# Side-chain requirements of a minibinder against a Cytophagia hydrolase domain

A protein surface that mixes small nonpolar patches with charged side chains and exposed backbone poses a particular chemical problem. A binder must cover the patches while replacing the hydrogen bonds to water that nearby polar groups give up. The site examined here, on a 3-keto-disaccharide hydrolase domain-containing protein from Cytophagia, presented such a mixture to a 63-residue minibinder with three helices. All structures and changes in binding were computed predictions, not laboratory measurements.

Target sequence: MRILVLIMAALVANTSFAQKNKWVKLFDGKSLEHWYSWNVNDGNSTAGWSVVNGELTTDGKGGDLVTKKEYENFELEFEFKVSPKGNSGVIYKVQDKQKEKEQPYIYGPEYQIIDDVNYPSTPKDVHKTGGNYDVYAPSDLSAVKPAGEWNKGKIKILNNKVEHWLNGKKVIEYEYASPKWVEDIAKSKFKSWPYATPHAKGKISLQGHGDTVWFKNIRIKEL

Starting binder sequence: SLLDEAYEEFLKIFKKYADNPKIRDILIEIFDIFAKLLAKFEAAEMGIPEENISEVWDSKDDR

Backbone model:
Amino acid sequence: MRILVLIMAALVANTSFAQKNKWVKLFDGKSLEHWYSWNVNDGNSTAGWSVVNGELTTDGKGGDLVTKKEYENFELEFEFKVSPKGNSGVIYKVQDKQKEKEQPYIYGPEYQIIDDVNYPSTPKDVHKTGGNYDVYAPSDLSAVKPAGEWNKGKIKILNNKVEHWLNGKKVIEYEYASPKWVEDIAKSKFKSWPYATPHAKGKISLQGHGDTVWFKNIRIKEL
Amino acid sequence: SLLDEAYEEFLKIFKKYADNPKIRDILIEIFDIFAKLLAKFEAAEMGIPEENISEVWDSKDDR
């Protein structure tokens, strides 16, 4: 029994190590093979999202586009452009849908994407681009480029140390699942949501929020 | 559901050990595995996820 468990653990550790520290293109300008439509939830359909001139886009009406694979420790790099008055985001640690009406944002933290200036009901700082939506405001509110322009985003997670980067600047840094995180979640709208229960890994979601958004050059490196 | 009950019990245990990163991280990883197995078991028995009609959480558009 103990020897078999050690052998299986060694095999799992070996295969995981062989995958790490290599960049994988999650979107290469053509294929959506790594993604599926959350609302369809058949693991394959990408309804609501399309590729136009090498750019991944949605009008936001078909819901979220979610990775097929879960990620634990990673660097995710992506470029995004949001329509004027638009709203989107990149949500991580997303768990599989359990109830038909559930949306990815109930499960995990969100790298916010929004028109900081002209979104209706002017966003609070904790709702601005690059922040951890409704939990932590971006530390540099001037790092964002205007709606209609391309921004460079990055999310890094290593052993629960989380960073958000916006246009080369680190705008978020926190320790997921720490006592401070527990306290901060309790002060947010998420205090009674599945989000409040920490997870080691999850899927990554591109949010459809009823507005047009574009993404390009999406790549991930597992750490 | 069994999954909902498991989440509630895990959260109690997690909060007790949240200030010990080694114990905390092990508990989270074990629970991730357990929760996925339990979710697969419930899906196989019921077919489709149950509608949460009494759900109280807000959407992002309530910002």

Each variant was made from the best design so far, called the incumbent, and compared with it. The starting binder was the first incumbent.

## Helix 3, the tail and a helix 2 salt bridge

The first edit was D to K at position 58, in helix 3, where the aspartate grazed target Y105, K189 and W193. The K58 form was predicted to grip the target about as tightly as the incumbent and was not retained. The lysine only brushed target Y105, while binder K60 lost hydrogen bonds to target N87 and S88 and its packing against E110. Tolerance of a charge reversal suggested a peripheral position.

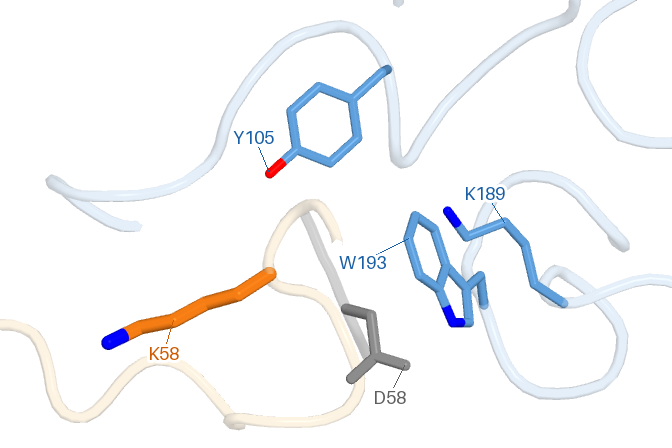
D to K at position 58 near target Y105, K189 and W193, with the old side chain in gray, the new one in orange and target residues in blue. In every panel, a dashed line is a polar contact in that particular model; the text counts only contacts that most of the models share.

The next variant combined K to Y at position 36 with W to V at position 57. The lysine, in helix 2, had formed a salt bridge with target E70, and the tryptophan, in helix 3, had rested on target I106, W193 and P194. Under these edits, predicted affinity moved sharply downward, and the incumbent stood. No reliable bound arrangement emerged. Loss of the charge pair, the aromatic surface or both could have been responsible.

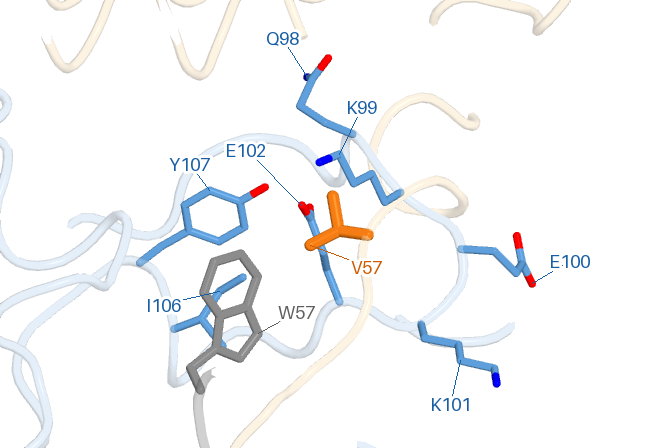
W to V at position 57, with the variant laid onto the earlier pose near target K99, E102, I106 and Y107.

R to L at position 63 replaced the binder's terminal residue, which had lightly touched target N87, Q112, H127 and Y133. Per the model, the edit probably did not alter affinity, and it was set aside. The leucine lay against target Y105, E110 and Y133, and its backbone hydrogen-bonded to H209. These gains may have been offset elsewhere, since binder F10 left target P198 and binder K60 lost its bonds to target N87 and S88.

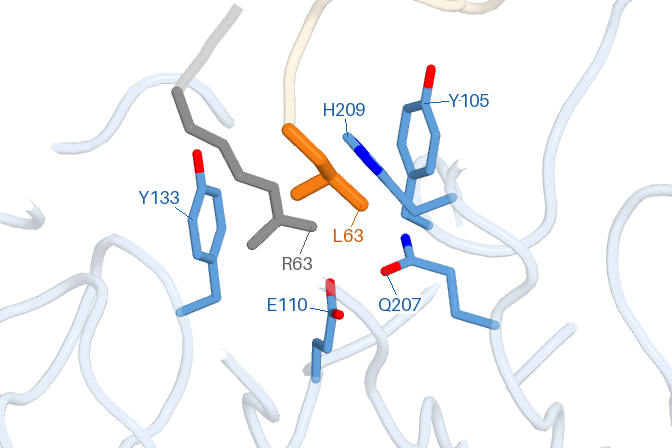
R to L at position 63, with the old binder laid onto the new pose beside target Y105, E110, Y133 and H209.

## Nonpolar side chains of helices 1 and 2

F to I at position 14 removed a helix 1 ring that had covered target A177, V182 and P198. The variant was expected to bind on par with the incumbent, which remained in place. Isoleucine reached only P198, a contact that binder F10 lost, and binder K60 no longer lay against target E110. Binder Y7 perhaps compensated, gaining contact with target P194 and hydrogen bonds to T197 and H199.

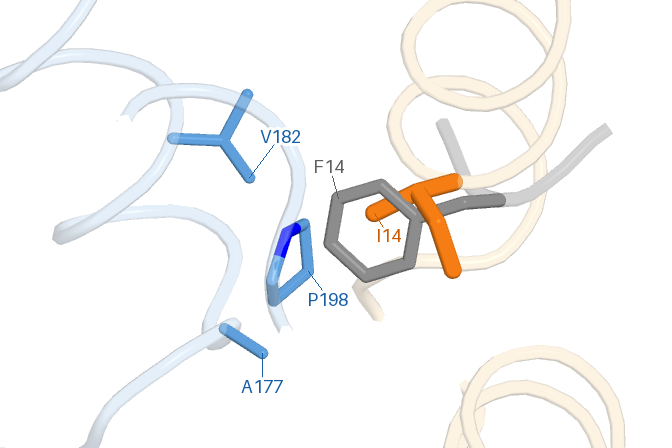
F to I at position 14 beside target A177, V182 and P198.

In helix 2, F to L at position 31 changed a residue with no persistent target contact. The computed verdict was greatly weakened binding, and the phenylalanine stayed. The variant could not be placed on the target with confidence. Direct contacts did not explain this, although the ring may have supported the packing of the binder's own helices.

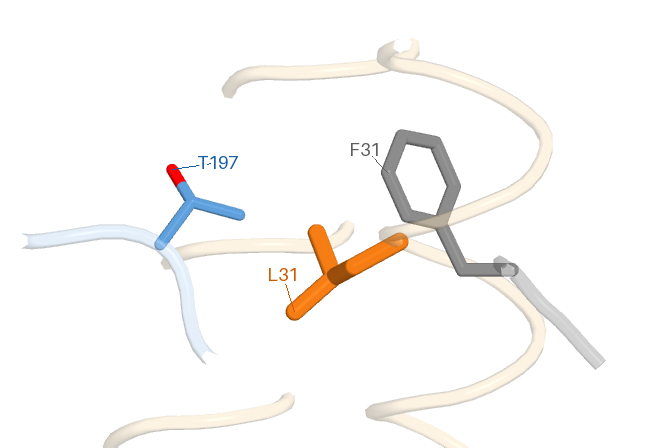
F to L at position 31 near target T197.

I to V at position 28 shortened a helix 2 side chain seated against target P198, H199 and A200. Against the incumbent, the variant lost heavily on predicted affinity and was discarded. Its position on the target was uncertain. Because valine keeps the branching and nonpolar character of isoleucine but is one carbon smaller, the result suggested a need for close steric fit.

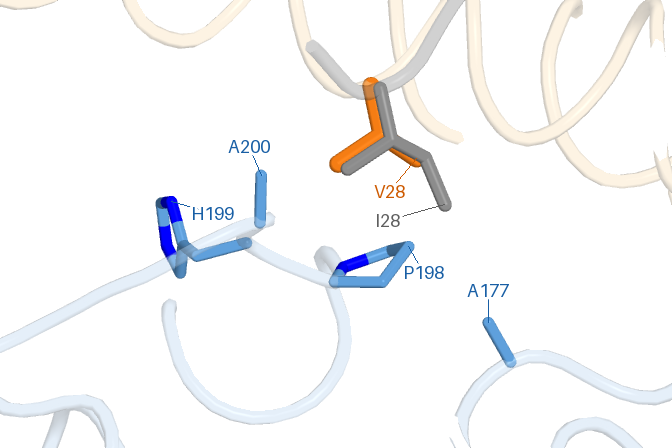
I to V at position 28 beside target A177, P198, H199 and A200.

## Contacts around target Y133 and W193

R to Y at position 63 put an aromatic ring in place of the arginine that skimmed target N87, Q112, H127 and Y133. The Y63 form held the target about as tightly in the prediction and was not adopted. Tyrosine settled against target Y133, while binder K60 lost contacts with target N87, S88 and E110. As with leucine, the tail appeared to trade one set of interactions for another.

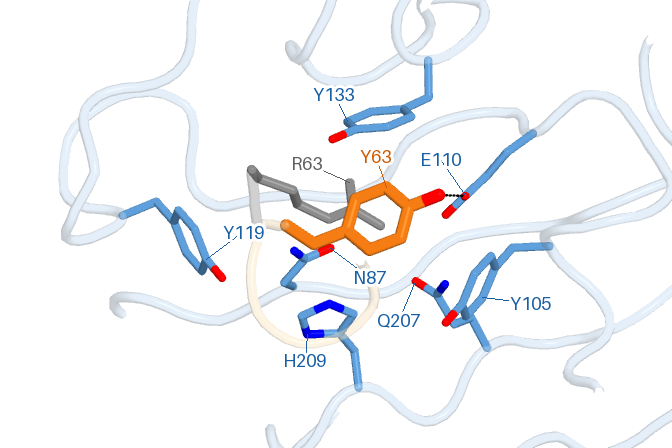
R to Y at position 63, with the old binder laid onto the new pose near target N87, E110, Y133 and H209.

W to K at position 57 exchanged the ring lying on target I106, W193 and P194 for a flexible cation. Under this edit, modelled affinity scarcely moved, leaving the incumbent unchanged. The lysine made a backbone hydrogen bond to target Y105, but the ring's packing was gone, as was that of binder K60 on target E110. The contacts did not readily explain this tolerance, but tryptophan seemed dispensable in the starting design.

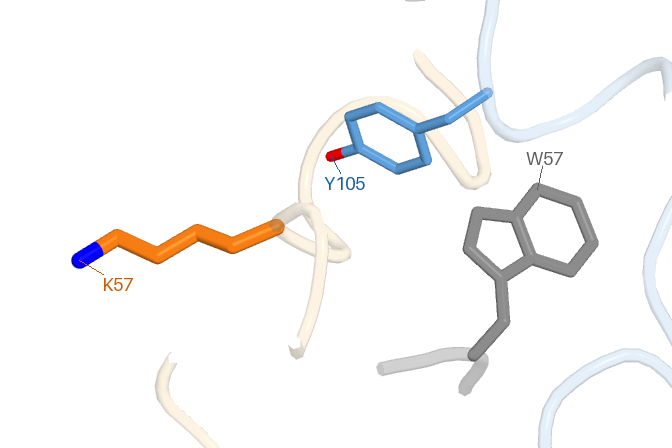
W to K at position 57, with the old binder laid onto the new pose beside target Y105.

A to R at position 35 was paired with D to K at position 58. The alanine, in helix 2, had made no lasting target contact, and the aspartate had only grazed target Y105, K189 and W193. Per the model, the pair probably boosted affinity, and both edits entered a new incumbent.

R35 lay along target S192, W193, P194 and A196, hydrogen-bonding to T197 and the S192 backbone. The binder also shifted, bringing its D4 and Y7 to target K191 and its L11 to target A186, while its L3, Y7 and F10 left target Q98, H199 and T197, respectively. Since K58 alone had been neutral and still only brushed target Y105, arginine was the likelier cause. Its long stem can cover nonpolar surface while its guanidinium group donates hydrogen bonds to exposed oxygens.

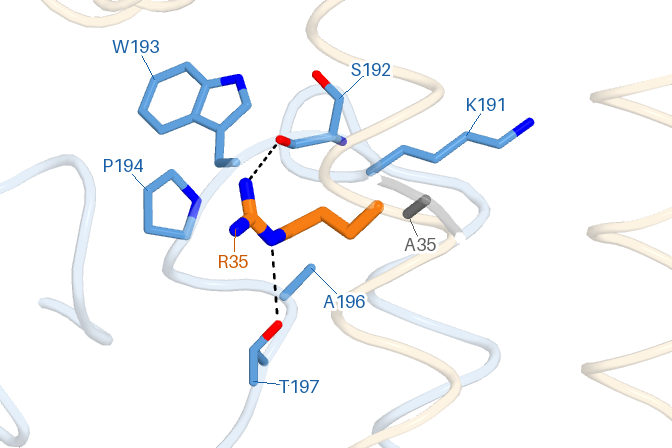
A to R at position 35, with the old binder laid onto the new pose beside target S192, W193, P194, A196 and T197.

On this background, K to W at position 58 accompanied R to F at position 63. The lysine had slight contact with target Y105, while the arginine now lay against target H209 and made a backbone hydrogen bond to Y119. Much weaker binding was expected of this variant, and neither edit was kept. No dependable complex was obtained. Both positions had tolerated other substitutions before the shift, so the cause could not be assigned to either.

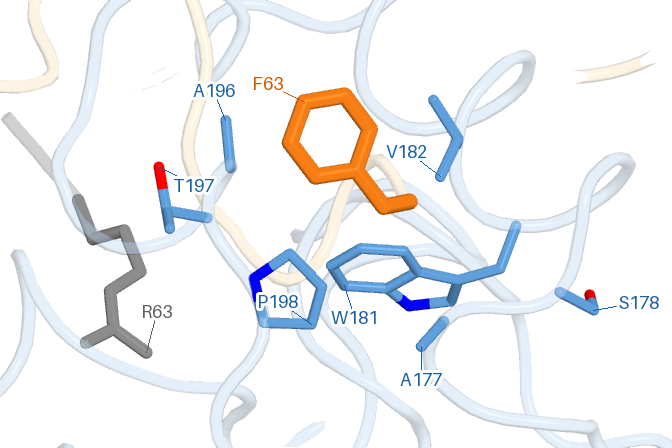
R to F at position 63, with the variant laid onto the earlier pose and target A177, W181, V182, T197 and P198 drawn.

Another variant joined L to Q at position 38 with I to D at position 53. The leucine, in helix 2, had leaned on target K191 and S192, and the isoleucine, in helix 3, on target K99. Binding was computed to be far weaker, so the incumbent was retained. The variant found no well-defined placement. Both original residues may have covered the hydrocarbon stems of the target lysines, a role poorly suited to polar replacements, although their effects were not separated.

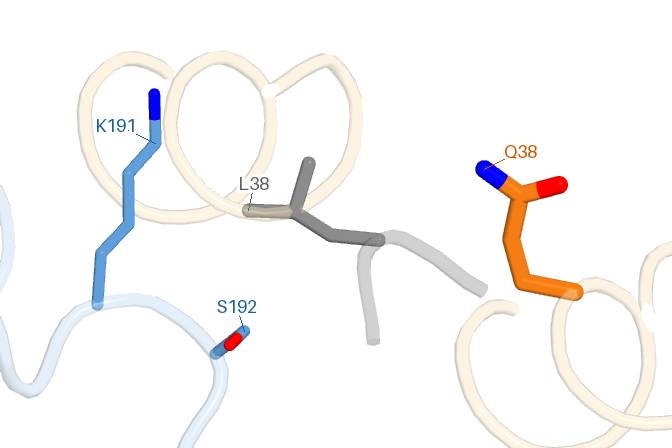
L to Q at position 38, with the variant laid onto the earlier pose beside target K191 and S192.

W to M at position 57 replaced a tryptophan that now hydrogen-bonded to target S192 as well as covering I106, W193 and P194. Against the incumbent, this variant lost by a wide margin on predicted affinity and was dropped. Methionine merely grazed target Y105, and the binder moved, regaining starting contacts with target Q98 and T197 while surrendering those with K191 and A186. Given the earlier tolerance of lysine, the ring had probably become important in the arrangement adopted with R35.

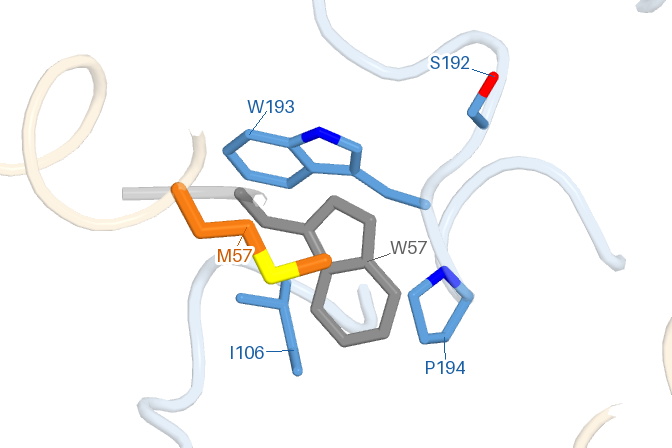
W to M at position 57 beside target I106, S192, W193 and P194.

## The surfaces near target P179, K99 and S192

A to I at position 18 enlarged a residue at the end of helix 1 that had touched target P179. The I18 form was predicted to grip the target far more tightly and became the incumbent. Isoleucine spanned target A177 and P179. Binder F14 gained contact with target P198, binder K15 moved from target P179 to V182, and the salt bridge to target K191 passed from binder D4 to E8. The branched side chain plausibly covered this nonpolar patch more fully and helped seat the helix.

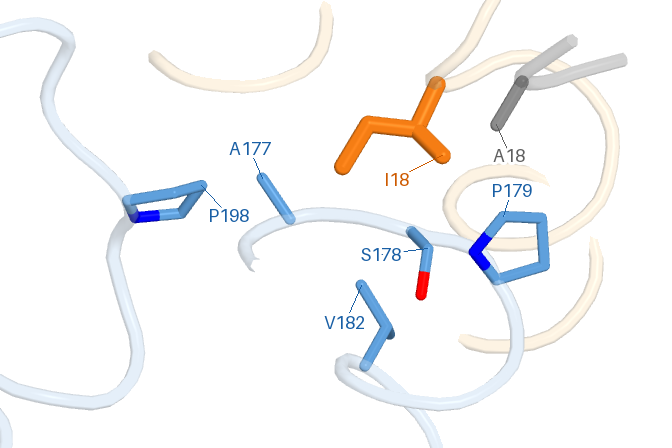
A to I at position 18 beside target A177, S178, P179, V182 and P198.

E to D at position 50 was combined with W to Y at position 57. The glutamate, in a loop, had marginal contact with target K99, whereas the tryptophan had covered target I106, S192, W193 and P194 and hydrogen-bonded to S192. Under these edits, predicted affinity stayed about level, and neither was carried forward. D50 had no stable target partner, and binder F31 and L38 lost contact with target T197 and S192, respectively. Tyrosine still covered target I106, W193 and P194, suggesting that aromatic packing mattered more here than the tryptophan's hydrogen bonds.

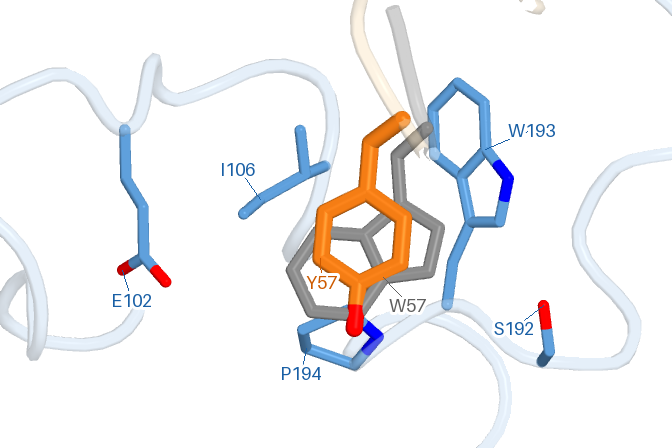
W to Y at position 57 beside target E102, I106, S192, W193 and P194.

I to E at position 53 altered the side chain resting against target K99. Per the model, the edit probably lowered affinity severely, and isoleucine was kept. No convincing bound geometry was found, although glutamate might in principle have paired with the lysine. Together with the earlier variant containing aspartate, this suggested that position 53 needed nonpolar bulk, whether for the interface or for the binder's own fold.

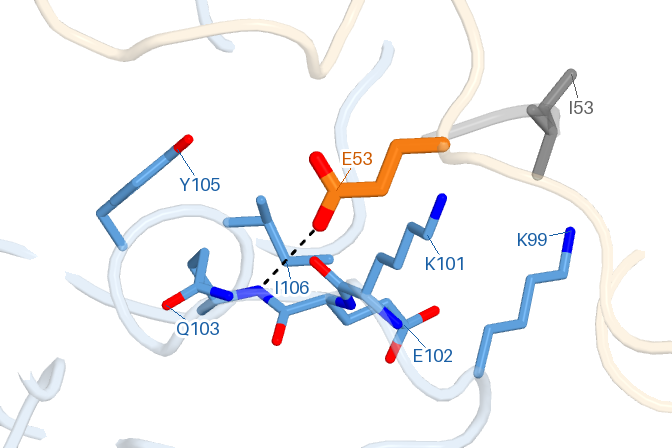
I to E at position 53 near target K99, K101, E102 and I106.

D to V at position 19 came with F to Q at position 41. The aspartate, in the loop after helix 1, had lain against target P179, while the phenylalanine, in helix 2, had no consistent target contact. The variant was expected to bind more strongly than the incumbent and replaced it, carrying both edits forward. V19 remained on target P179, Q41 made no steady contact, and binder L38 lost contact with target S192. Valine may have suited the proline ring better than a carboxylate did, but neither edit was tested alone, and the contacts did not settle the credit.

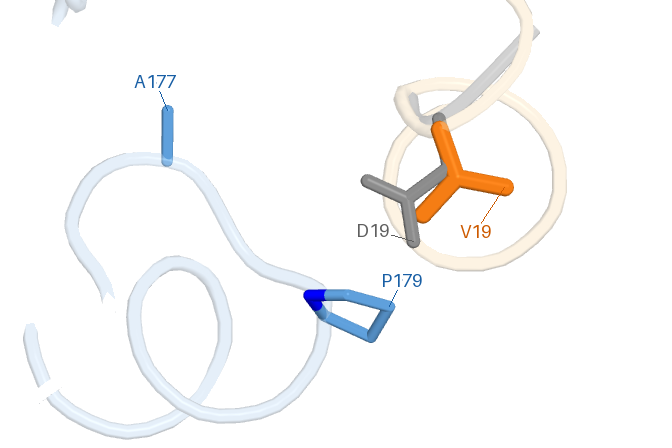
D to V at position 19 beside target A177 and P179.

R to Q at position 35 was tested with E to M at position 42, both in helix 2. The arginine had stretched over target S192, W193 and P194 with hydrogen bonds to T197 and the S192 backbone, and the glutamate had also bonded to S192. The prediction was greatly weakened binding, and the incumbent stood. The binding mode was left unresolved. Glutamine lacks the reach and charge of arginine, and methionine is a poor hydrogen-bond partner, so either edit could have loosened the hold around target S192.

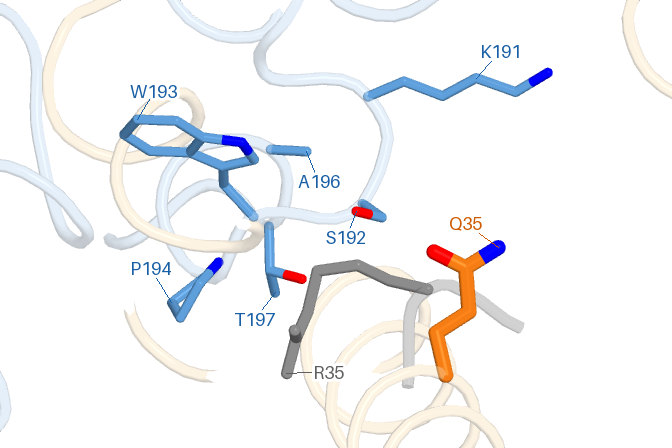
R to Q at position 35, with the variant laid onto the earlier pose beside target S192, W193, P194 and T197.

## The interface as a whole

The best design carried A to I at position 18, D to V at position 19, A to R at position 35, F to Q at position 41 and D to K at position 58. Its predicted binding was far better than that of the start, and its interface was modelled with confidence.

Final binder sequence: SLLDEAYEEFLKIFKKYIVNPKIRDILIEIFDIFRKLLAKQEAAEMGIPEENISEVWKSKDDR

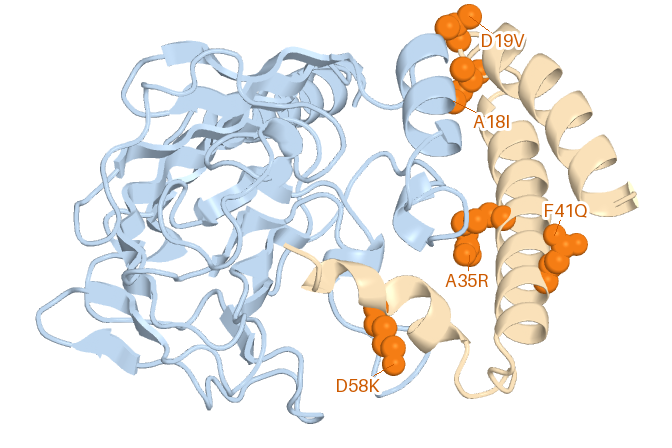
The final complex, with the target in pale blue, the binder in pale orange and the side chains that differ from the start as orange spheres.

The predictions favored close nonpolar coverage of target A177, P179 and P198, supplied by isoleucine at binder positions 18 and 28 and possibly aided by valine at 19. Along target S192 to T197, they favored arginine at binder position 35, which combined packing with hydrogen bonding. With that arginine present, they also favored tryptophan or tyrosine at position 57, against target I106, W193 and P194. Isoleucine was preferred at position 53, beside target K99, and phenylalanine at position 31, which ultimately lay on target A196 and T197. Binder L38 and E42 also appeared worth preserving, although the evidence came only from paired edits.

The binder's tail made polar contacts with target E110, Q207 and H209, but no substitution at position 63 improved predicted binding. The predictions argued chiefly against smaller side chains at positions 28 and 31, an acidic residue at 53, and loss of the aromatic ring at 57 once R35 was in place.